# Fitting a helical minibinder to an ADF-H domain

How does a small protein grip a surface where greasy side chains sit among charged ones? The target, an ADF-H domain-containing protein from Saccharomycetales, offers a helix mixing methionine and leucine with glutamates, alongside an N-terminal loop. A binder has to cover nonpolar surface while leaving polar groups with water or a new partner.

Target sequence: MSTGLYTFSNDTLQRLRKFRFSSGKGDSMEALVCSINKDTYEIVPEDDEVTSMEELVDELPDNSPRFVVLSYPIKLSDGRLKVPLVLVYWIPPTCGQEQRMLYAGAVELVREKTGVAKVIKIDDEDDFEDIESQLL

Starting minibinder, 76 residues: VVDELRKKFEEIKEELERLKKIEGDSEELIHAIQVVSYYLYDIKYIDDDDEDVIKFLEKNLDRLRKIVEKYARRQQ

Backbone model:
């Protein structure tokens, strides 16, 4: 159980485990968007998993941060399939300093609970178009 | 005001680190130290007139003090 300054419910932790377990089994990307409740400091999924980059970008707010657990299949030049699992830290420049600090305090905990090794900071929607280069 | 809060966060970080050495592998102490460290890194960019951020810092200082008090009593 997650205790302390930031929390996850058991349902959320189970959902993160299922997402991680299913990643790498398909040919398409999957993403799970999470936010922090500013009153309770609970980290929660926003909606169901999304399966396209367009859908993901549409879900991200212009003025608030988000955590995105991203499974992104890449077909390598030798034909092998690589499916990196990463944490995208969405931090748009228009978000306020309170929100920046709220999310900054949680980044390492989210990385640990999602089981990913790499965190990618993104502050511009256009950077999602080039995300494959940051995954290789 | 922000400078006073920064000093209080620095003091709490020192106390959490001392308690962690005594308690060993407490997940709560480890994460509390991480949170304080992140807040201290960002605090240098805060203006004294940003009331929302000052309230955020005061709230979290109180939450961190409760953690320090919890572990300090366990040593008694």
């Amino acid at each position: 159980m997650s205790t302390g300054l930031y929390t996850f419910s058991n349902d959320t932790l189970q959902r993160l485990r299922k997402f991680r377990f299913s990643s790498g089994k398909g040919d398409s990307m999957e993403a799970l968007v999470c936010s922090i409740n500013k009153d309770t400091y609970e980290i929660v999924p926003e909606d169901d998993e999304v399966t396209s980059m367009e859908e993901l970008v549409d879900e991200l707010p212009d003025n608030s941060p988000r955590f995105v657990v991203l499974s992104y299949p890449i077909k390598l030049s030798d034909g092998r399939l690589k499916v990196p699992l990463v944490l995208v830290y969405w931090i748009p420049p228009t978000c306020g300093q309170e929100q920046r600090m709220l999310y900054a305090g949680a980044v390492e905990l989210v990385r640990e609970k999602t089981g990913v090794a790499k965190v990618i900071k993104i502050d511009d929607e256009d950077d999602f178009e080039d995300i494959e280069s940051q995954l290789l | 005001v922000v400078d006073e809060l920064r000093k209080k966060f620095e003091e709490i970080k020192e106390e959490l680190e001392r308690l962690k050495k005594i308690e060993g592998d407490s997940e709560e102490l480890i994460h509390a130290i991480q949170v304080v460290s992140y807040y201290l890194y960002d605090i240098k960019y805060i203006d004294d007139d940003d009331e929302d951020v000052i309230k955020f810092l005061e709230k979290n200082l109180d939450r961190l003090r409760k953690i320090v008090e919890k572990y300090a009593r366990r040593q008694q």

The binder meets this site mainly with helices 2 and 3. Each variant is built on the running best, initially the starting design, and every replacement is in the binder. All structures and outcomes here are computed predictions, untested by experiment.

## D50N + F56Y

Q: Binder loop residue D50 grazes target Q97, while F56 in helix 3 rests against target E98, M101 and L102. True or false: the D50N + F56Y variant is predicted to bind less tightly than the running best.

A: True, far less tightly, and no reliable bound arrangement emerges. Burying tyrosine's hydroxyl may be costly, though D50N could contribute.

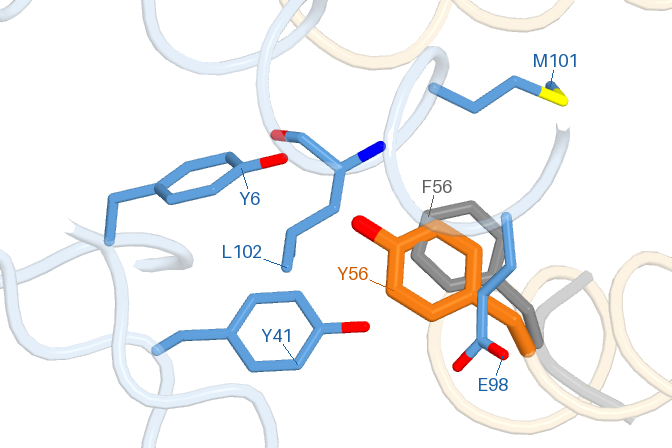
F56Y laid onto the earlier design's pose, with the old side chain gray, the new one orange, and target residues including E98, M101 and L102 blue. Throughout, dashed lines are the polar contacts of just the one model drawn; the text counts only contacts that most of the models share.

## Q34D + R63K

Q: Q34 in binder helix 2 contacts target E108. R63 in helix 3 lies against target L5 and Y41 and hydrogen-bonds to the L5 backbone. With Q34D + R63K, is predicted binding tightened or loosened?

A: Greatly loosened, by the look of it. D34 hardly reaches E108, and K63 keeps the packing without the hydrogen bond. Arginine's geometry may matter beyond its charge.

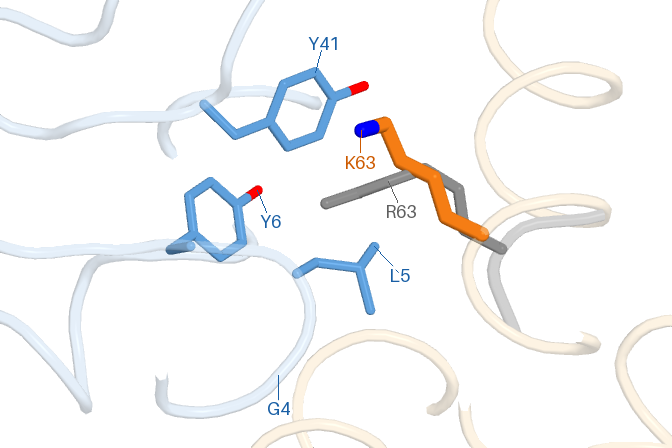
R63K beside target L5 and Y41.

## V35A + K70E

Q: V35 in binder helix 2 touches target L5 and Y6; K70 in helix 3 has no steady partner. Claim: V35A + K70E and the running best bind about equally in the model. True or false?

A: False; the variant is predicted to bind worse. A35 meets target G105 instead, and target L5 loses binder L64 and I67 while gaining Y39. These shifts do not reveal which replacement is responsible.

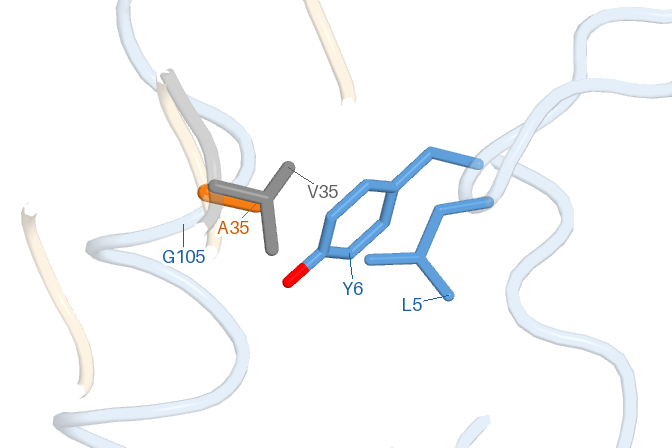
V35A with target L5, Y6 and G105.

## K13L + R63K

Q: K13 in binder helix 1 makes no lasting target contact, whereas R63 bonds to the target L5 backbone. What is your best estimate: does K13L + R63K strengthen, weaken or preserve binding?

A: Weakens it sharply, by this prediction. L13 stays uninvolved, and K63 touches L5 without bonding to it. Lysine, shared with the earlier variant, is the likelier culprit.

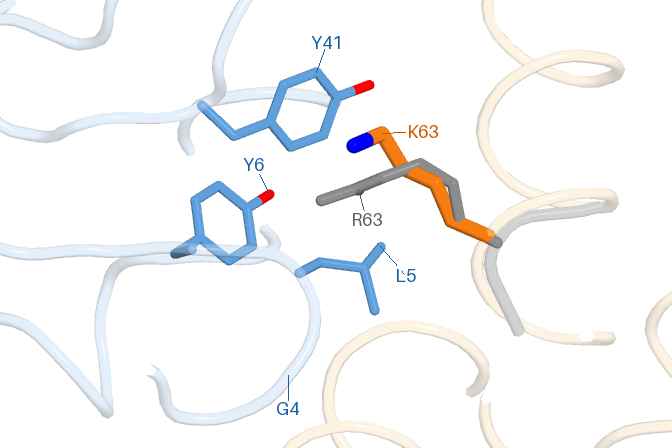
R63K near target G4, L5, Y6 and Y41.

## E28V + Y38A

Q: In binder helix 2, E28 contacts target G4, and Y38 covers target A104 and G105. True or false: E28V + Y38A is predicted to bind less tightly than the running best.

A: False; modelled binding is tighter, and this becomes the running best. V28 skims target T3 and G4, while A38 retains A104. The contacts do not explain the gain, though a small side chain may sit more comfortably against the target helix.

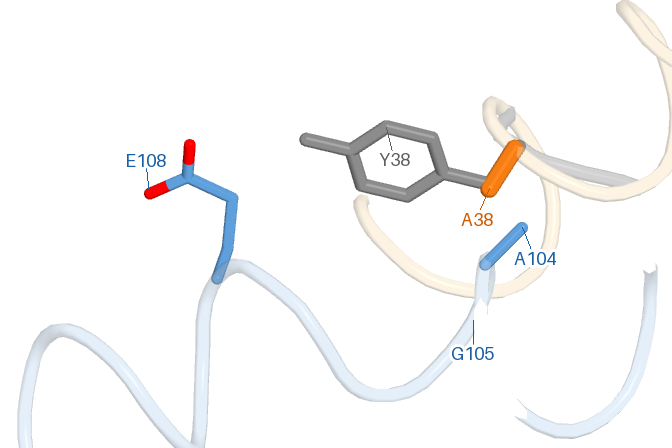
Y38A facing target A104, G105 and E108.

## H31F + F56L

Q: H31 in binder helix 2 touches target L109 and hydrogen-bonds to E112; binder F56 spans target E98, M101 and L102. Does H31F + F56L tighten or loosen predicted binding?

A: It appears to loosen it greatly. F31 touches both partners but cannot make the hydrogen bond, and the smaller L56 loses M101. Either loss could matter.

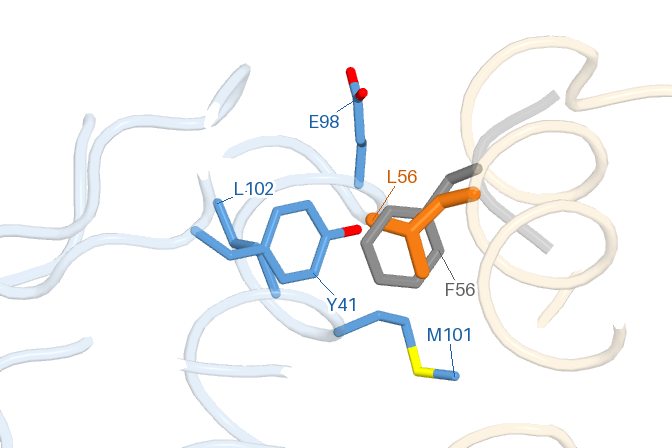
F56L with target E98, M101 and L102.

## E27H + R63H

Q: E27 in binder helix 2 forms a salt bridge with target K113, close to negatively charged E112. Binder R63 holds the target L5 backbone. Claim: E27H + R63H leaves predicted binding about equal. True or false?

A: False; it is expected to bind worse. H27 only brushes E112, and H63 merely rests on L5. Losing the salt bridge, the backbone bond or both may be responsible.

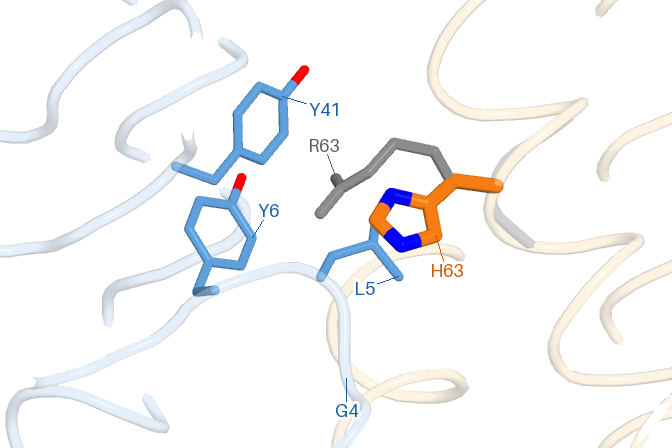
R63H beside target L5 and Y41.

## E27I + Y39K

Q: Binder E27 pairs with target K113. Y39, also in helix 2, hydrogen-bonds to target Y6 and contacts M101 and G105. Would you estimate that E27I + Y39K strengthens, weakens or preserves binding?

A: Weakens it severely, by this prediction, with no dependable placement of the binder. Lysine plausibly puts a charge where an aromatic ring fits better, but its effect is not isolated.

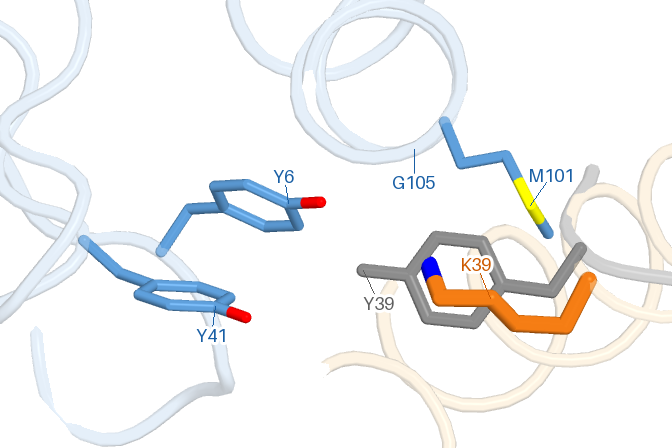
Y39K laid onto the earlier design's pose, with target Y6, M101 and G105.

## E27T + D52G

Q: Binder E27 is near both target K113 and E112, while D52 in helix 3 faces the like charge of target E98. True or false: E27T + D52G is predicted to bind less tightly than the running best.

A: False; computed binding is roughly equal, and the running best stays. T27 has no steady contact, and G52 grazes E98. The salt bridge may be dispensable, or reduced repulsion may offset its loss.

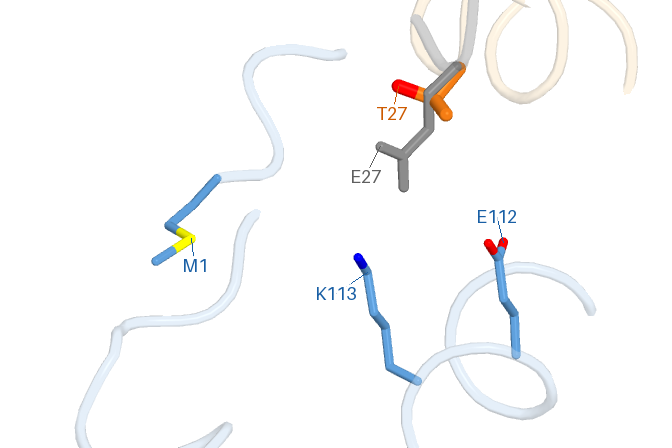
E27T with target E112 and K113.

## A32S + K70E

Q: A32 in binder helix 2 lightly touches target L5, and binder K70 lacks a steady partner. With A32S + K70E, is predicted binding tightened or loosened?

A: Tightened, by the look of it, and both replacements join the running best. S32 makes no lasting contact, but E70 touches and hydrogen-bonds to target S2. This extra hold on the N-terminal loop may help, although K70E also appeared in a variant predicted to bind worse, so context seems to matter.

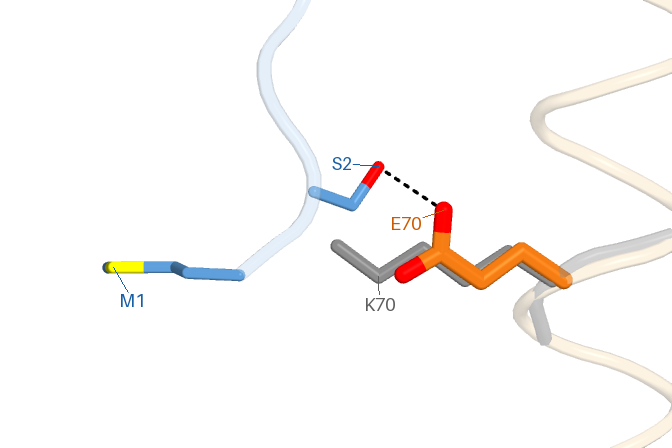
K70E near target M1 and S2.

## V28Q + Q34H

Q: Binder V28 now rests on target T3, and binder Q34 on target E108. Claim: V28Q + Q34H and the running best have about equal predicted affinity. True or false?

A: False; the variant binds worse in the model. Yet Q28 adds a hydrogen bond to the T3 backbone, and H34 retains E108. The contacts leave this unexplained, a reminder that an added hydrogen bond guarantees nothing.

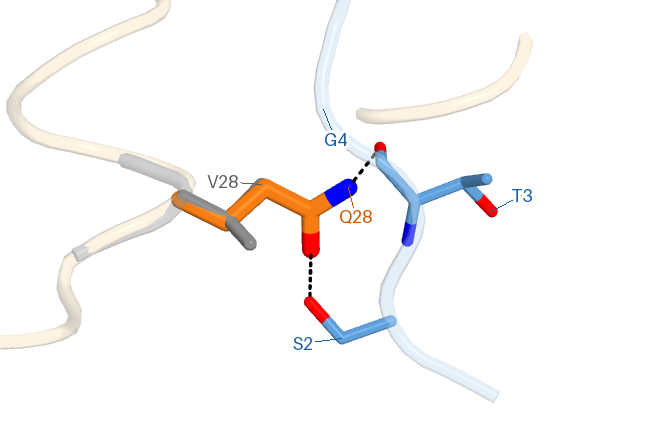
V28Q alongside target S2, T3 and G4.

## I43V + R63L

Q: I43 in binder helix 2 just reaches target M101; binder R63 engages target L5 and Y41. By your estimate, does I43V + R63L strengthen, weaken or preserve binding?

A: Weakens it greatly, as computed. V43 still grazes M101, while L63 keeps only the L5 packing. Leucine's side chain cannot donate a hydrogen bond, making it the more plausible cause.

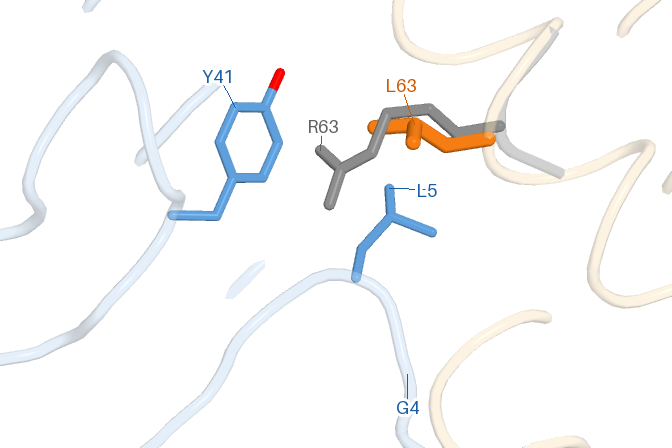
R63L with target G4, L5 and Y41.

## K59Q + R63P

Q: K59 in binder helix 3 now skims target K38, D39 and Y41, a turn away from R63 and its backbone bond. True or false: K59Q + R63P is predicted to bind less tightly than the running best.

A: True, modelled binding is weaker. Q59 has no steady partner, and P63 touches target L5 without the bond. Proline may also strain the helix.

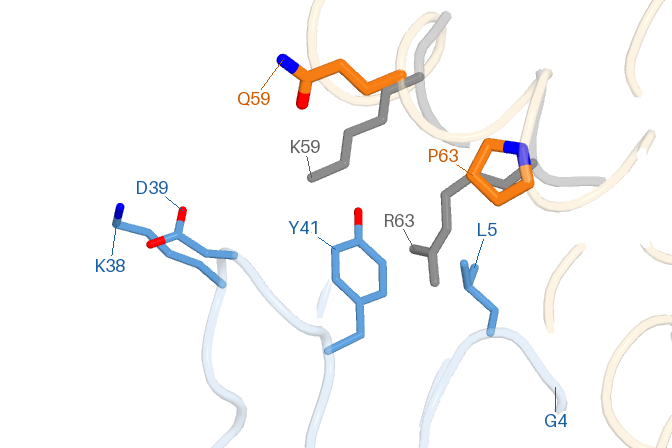
R63P and K59Q with target L5, K38, D39 and Y41.

## V35A + I46V

Q: Binder V35 contacts target Y6, and binder loop residue I46 lies against target Q97 and M101. With V35A + I46V, is predicted binding tightened or loosened?

A: Seemingly neither, so the running best stays. A35 meets target G105, and V46 only brushes Q97 and M101. New contacts from binder V28 and I67 to target G4 may compensate for the trimming.

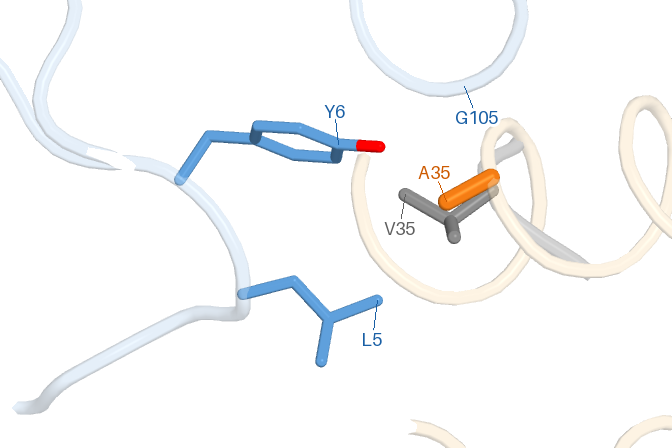
V35A among target L5, Y6 and G105.

## A38S + R63F

Q: Binder A38 sits against target A104, while binder R63 bonds to target L5. Claim: A38S + R63F matches the running best in predicted binding. True or false?

A: False; it is expected to bind worse. S38 hydrogen-bonds to the backbone of target A104 and G105, and F63 lies on target G4 and L5. Those additions may not repay the loss of arginine's bond.

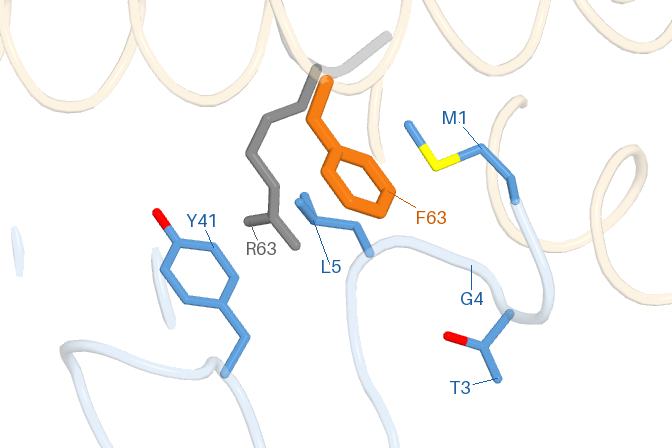
R63F near target G4, L5 and Y41.

## D42E + L64A

Q: D42 in binder helix 2 touches target M101, and L64 in helix 3 touches target L5. What is your estimate: does D42E + L64A strengthen, weaken or preserve binding?

A: Preserves it, by this prediction, and neither replacement is kept. The longer E42 reaches target A104 as well as M101. A64 scarcely meets L5, but binder V35 regains that contact, perhaps making up the difference.

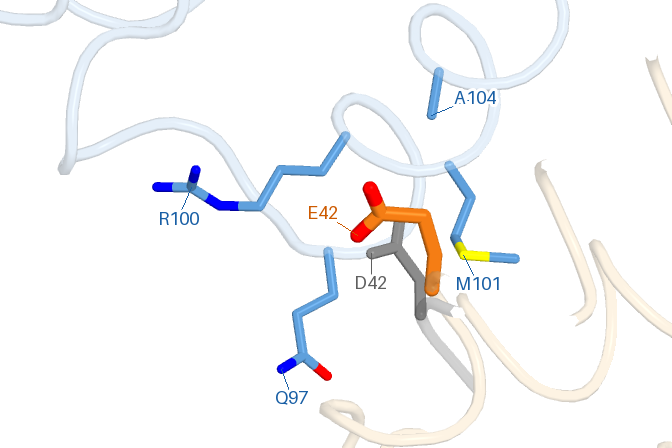
D42E with target M101 and A104.

## V35L + L57F

Q: Binder V35 rests on target Y6, while L57 in helix 3 grazes target M101. True or false: V35L + L57F is predicted to bind less tightly than the running best.

A: True, by a wide computed margin. L35 contacts target L5, Y6 and G105, and F57 settles against M101. The added bulk may crowd the interface or the binder's own helices, though the contacts alone do not show that.

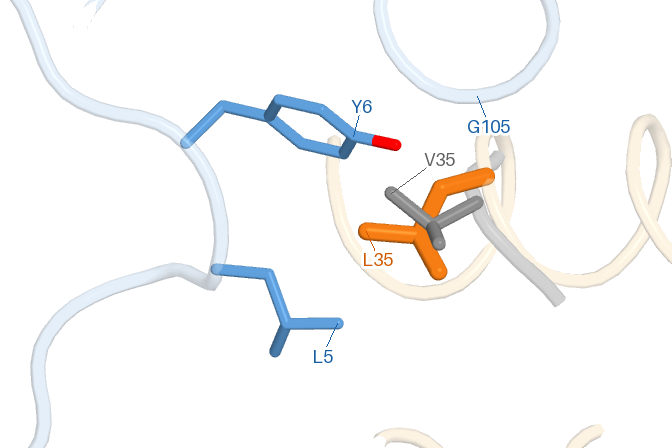
V35L beside target L5, Y6 and G105.

## V28N + R63M

Q: Binder V28 touches target T3; binder R63 combines its backbone bond with packing against target L5 and Y41. Does V28N + R63M tighten or loosen predicted binding?

A: Loosens it greatly, it seems. N28 hydrogen-bonds to T3, and M63 retains both packing partners but not the bond. This again suggests that packing alone cannot replace arginine.

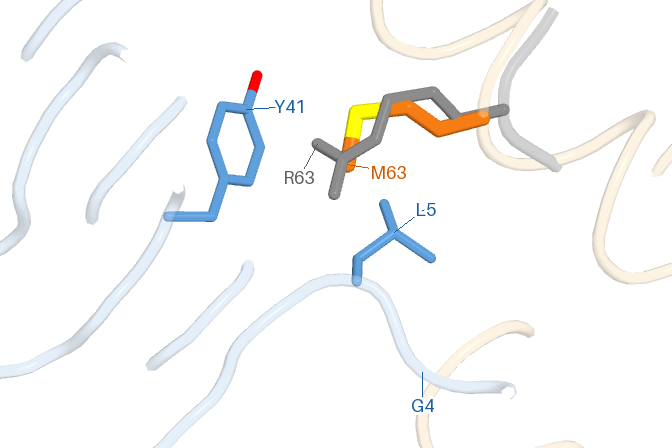
R63M with target G4, L5 and Y41.

## F56A + L64E

Q: Binder F56 covers target E98, M101 and L102, and binder L64 meets target L5. Claim: F56A + L64E and the running best bind about equally in the model. True or false?

A: False; predicted binding is far worse, with no trustworthy bound structure. Removing the ring probably leaves a gap, while glutamate would put a charge beside a nonpolar side chain.

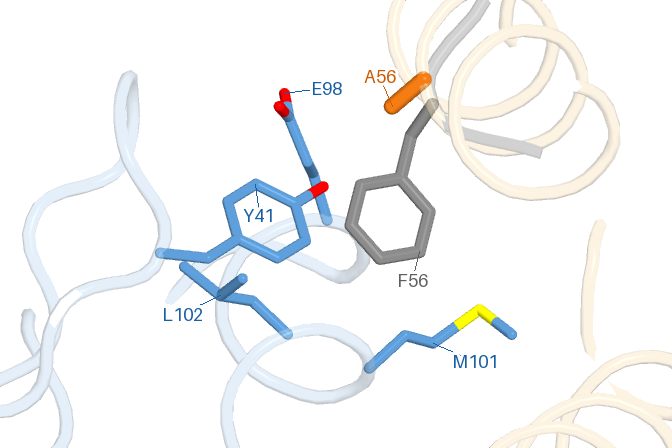
F56A laid onto the earlier design's pose, with target E98, M101 and L102.

## The final design and what the target wants

The overall best carries E28V + A32S + Y38A + K70E and is predicted to bind far better than the start.

Final sequence: VVDELRKKFEEIKEELERLKKIEGDSEVLIHSIQVVSAYLYDIKYIDDDDEDVIKFLEKNLDRLRKIVEEYARRQQ

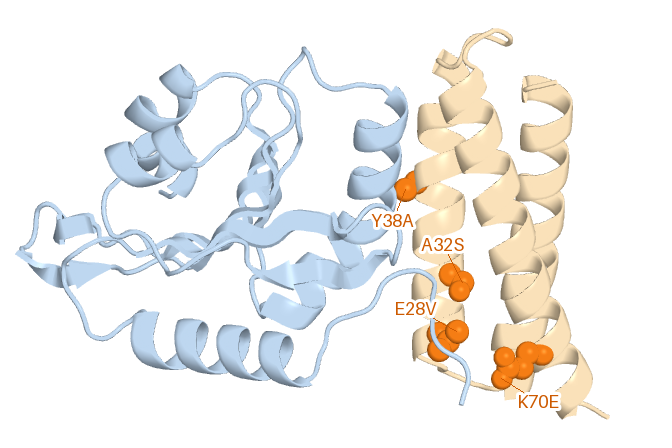
The whole final complex, with the target pale blue, the binder pale orange and side chains that differ from the start as orange spheres.

The predictions favor aromatic side chains around target M101: phenylalanine at binder position 56, and tyrosine at 39, which also hydrogen-bonds to target Y6. They favor arginine at 63 for its bond to the target L5 backbone, since every variant replacing it loses that bond and fares worse. Binder H31, which combines packing with a bond to target E112, also looks worth keeping.

Around these positions, the favored binder has valine at 28, serine at 32, a small alanine at 38 and glutamate at 70 reaching target S2. Replacements always come in pairs here, so individual credit remains an inference. Binder positions 27, 42, 46, 52 and 64 tolerate some change in particular combinations.

The predictions argue against shrinking or hydroxylating binder F56, placing charge at 39 or 64, and enlarging 35 and 57 together. They favor keeping the aromatic packing and the arginine's backbone bond over simply adding contacts.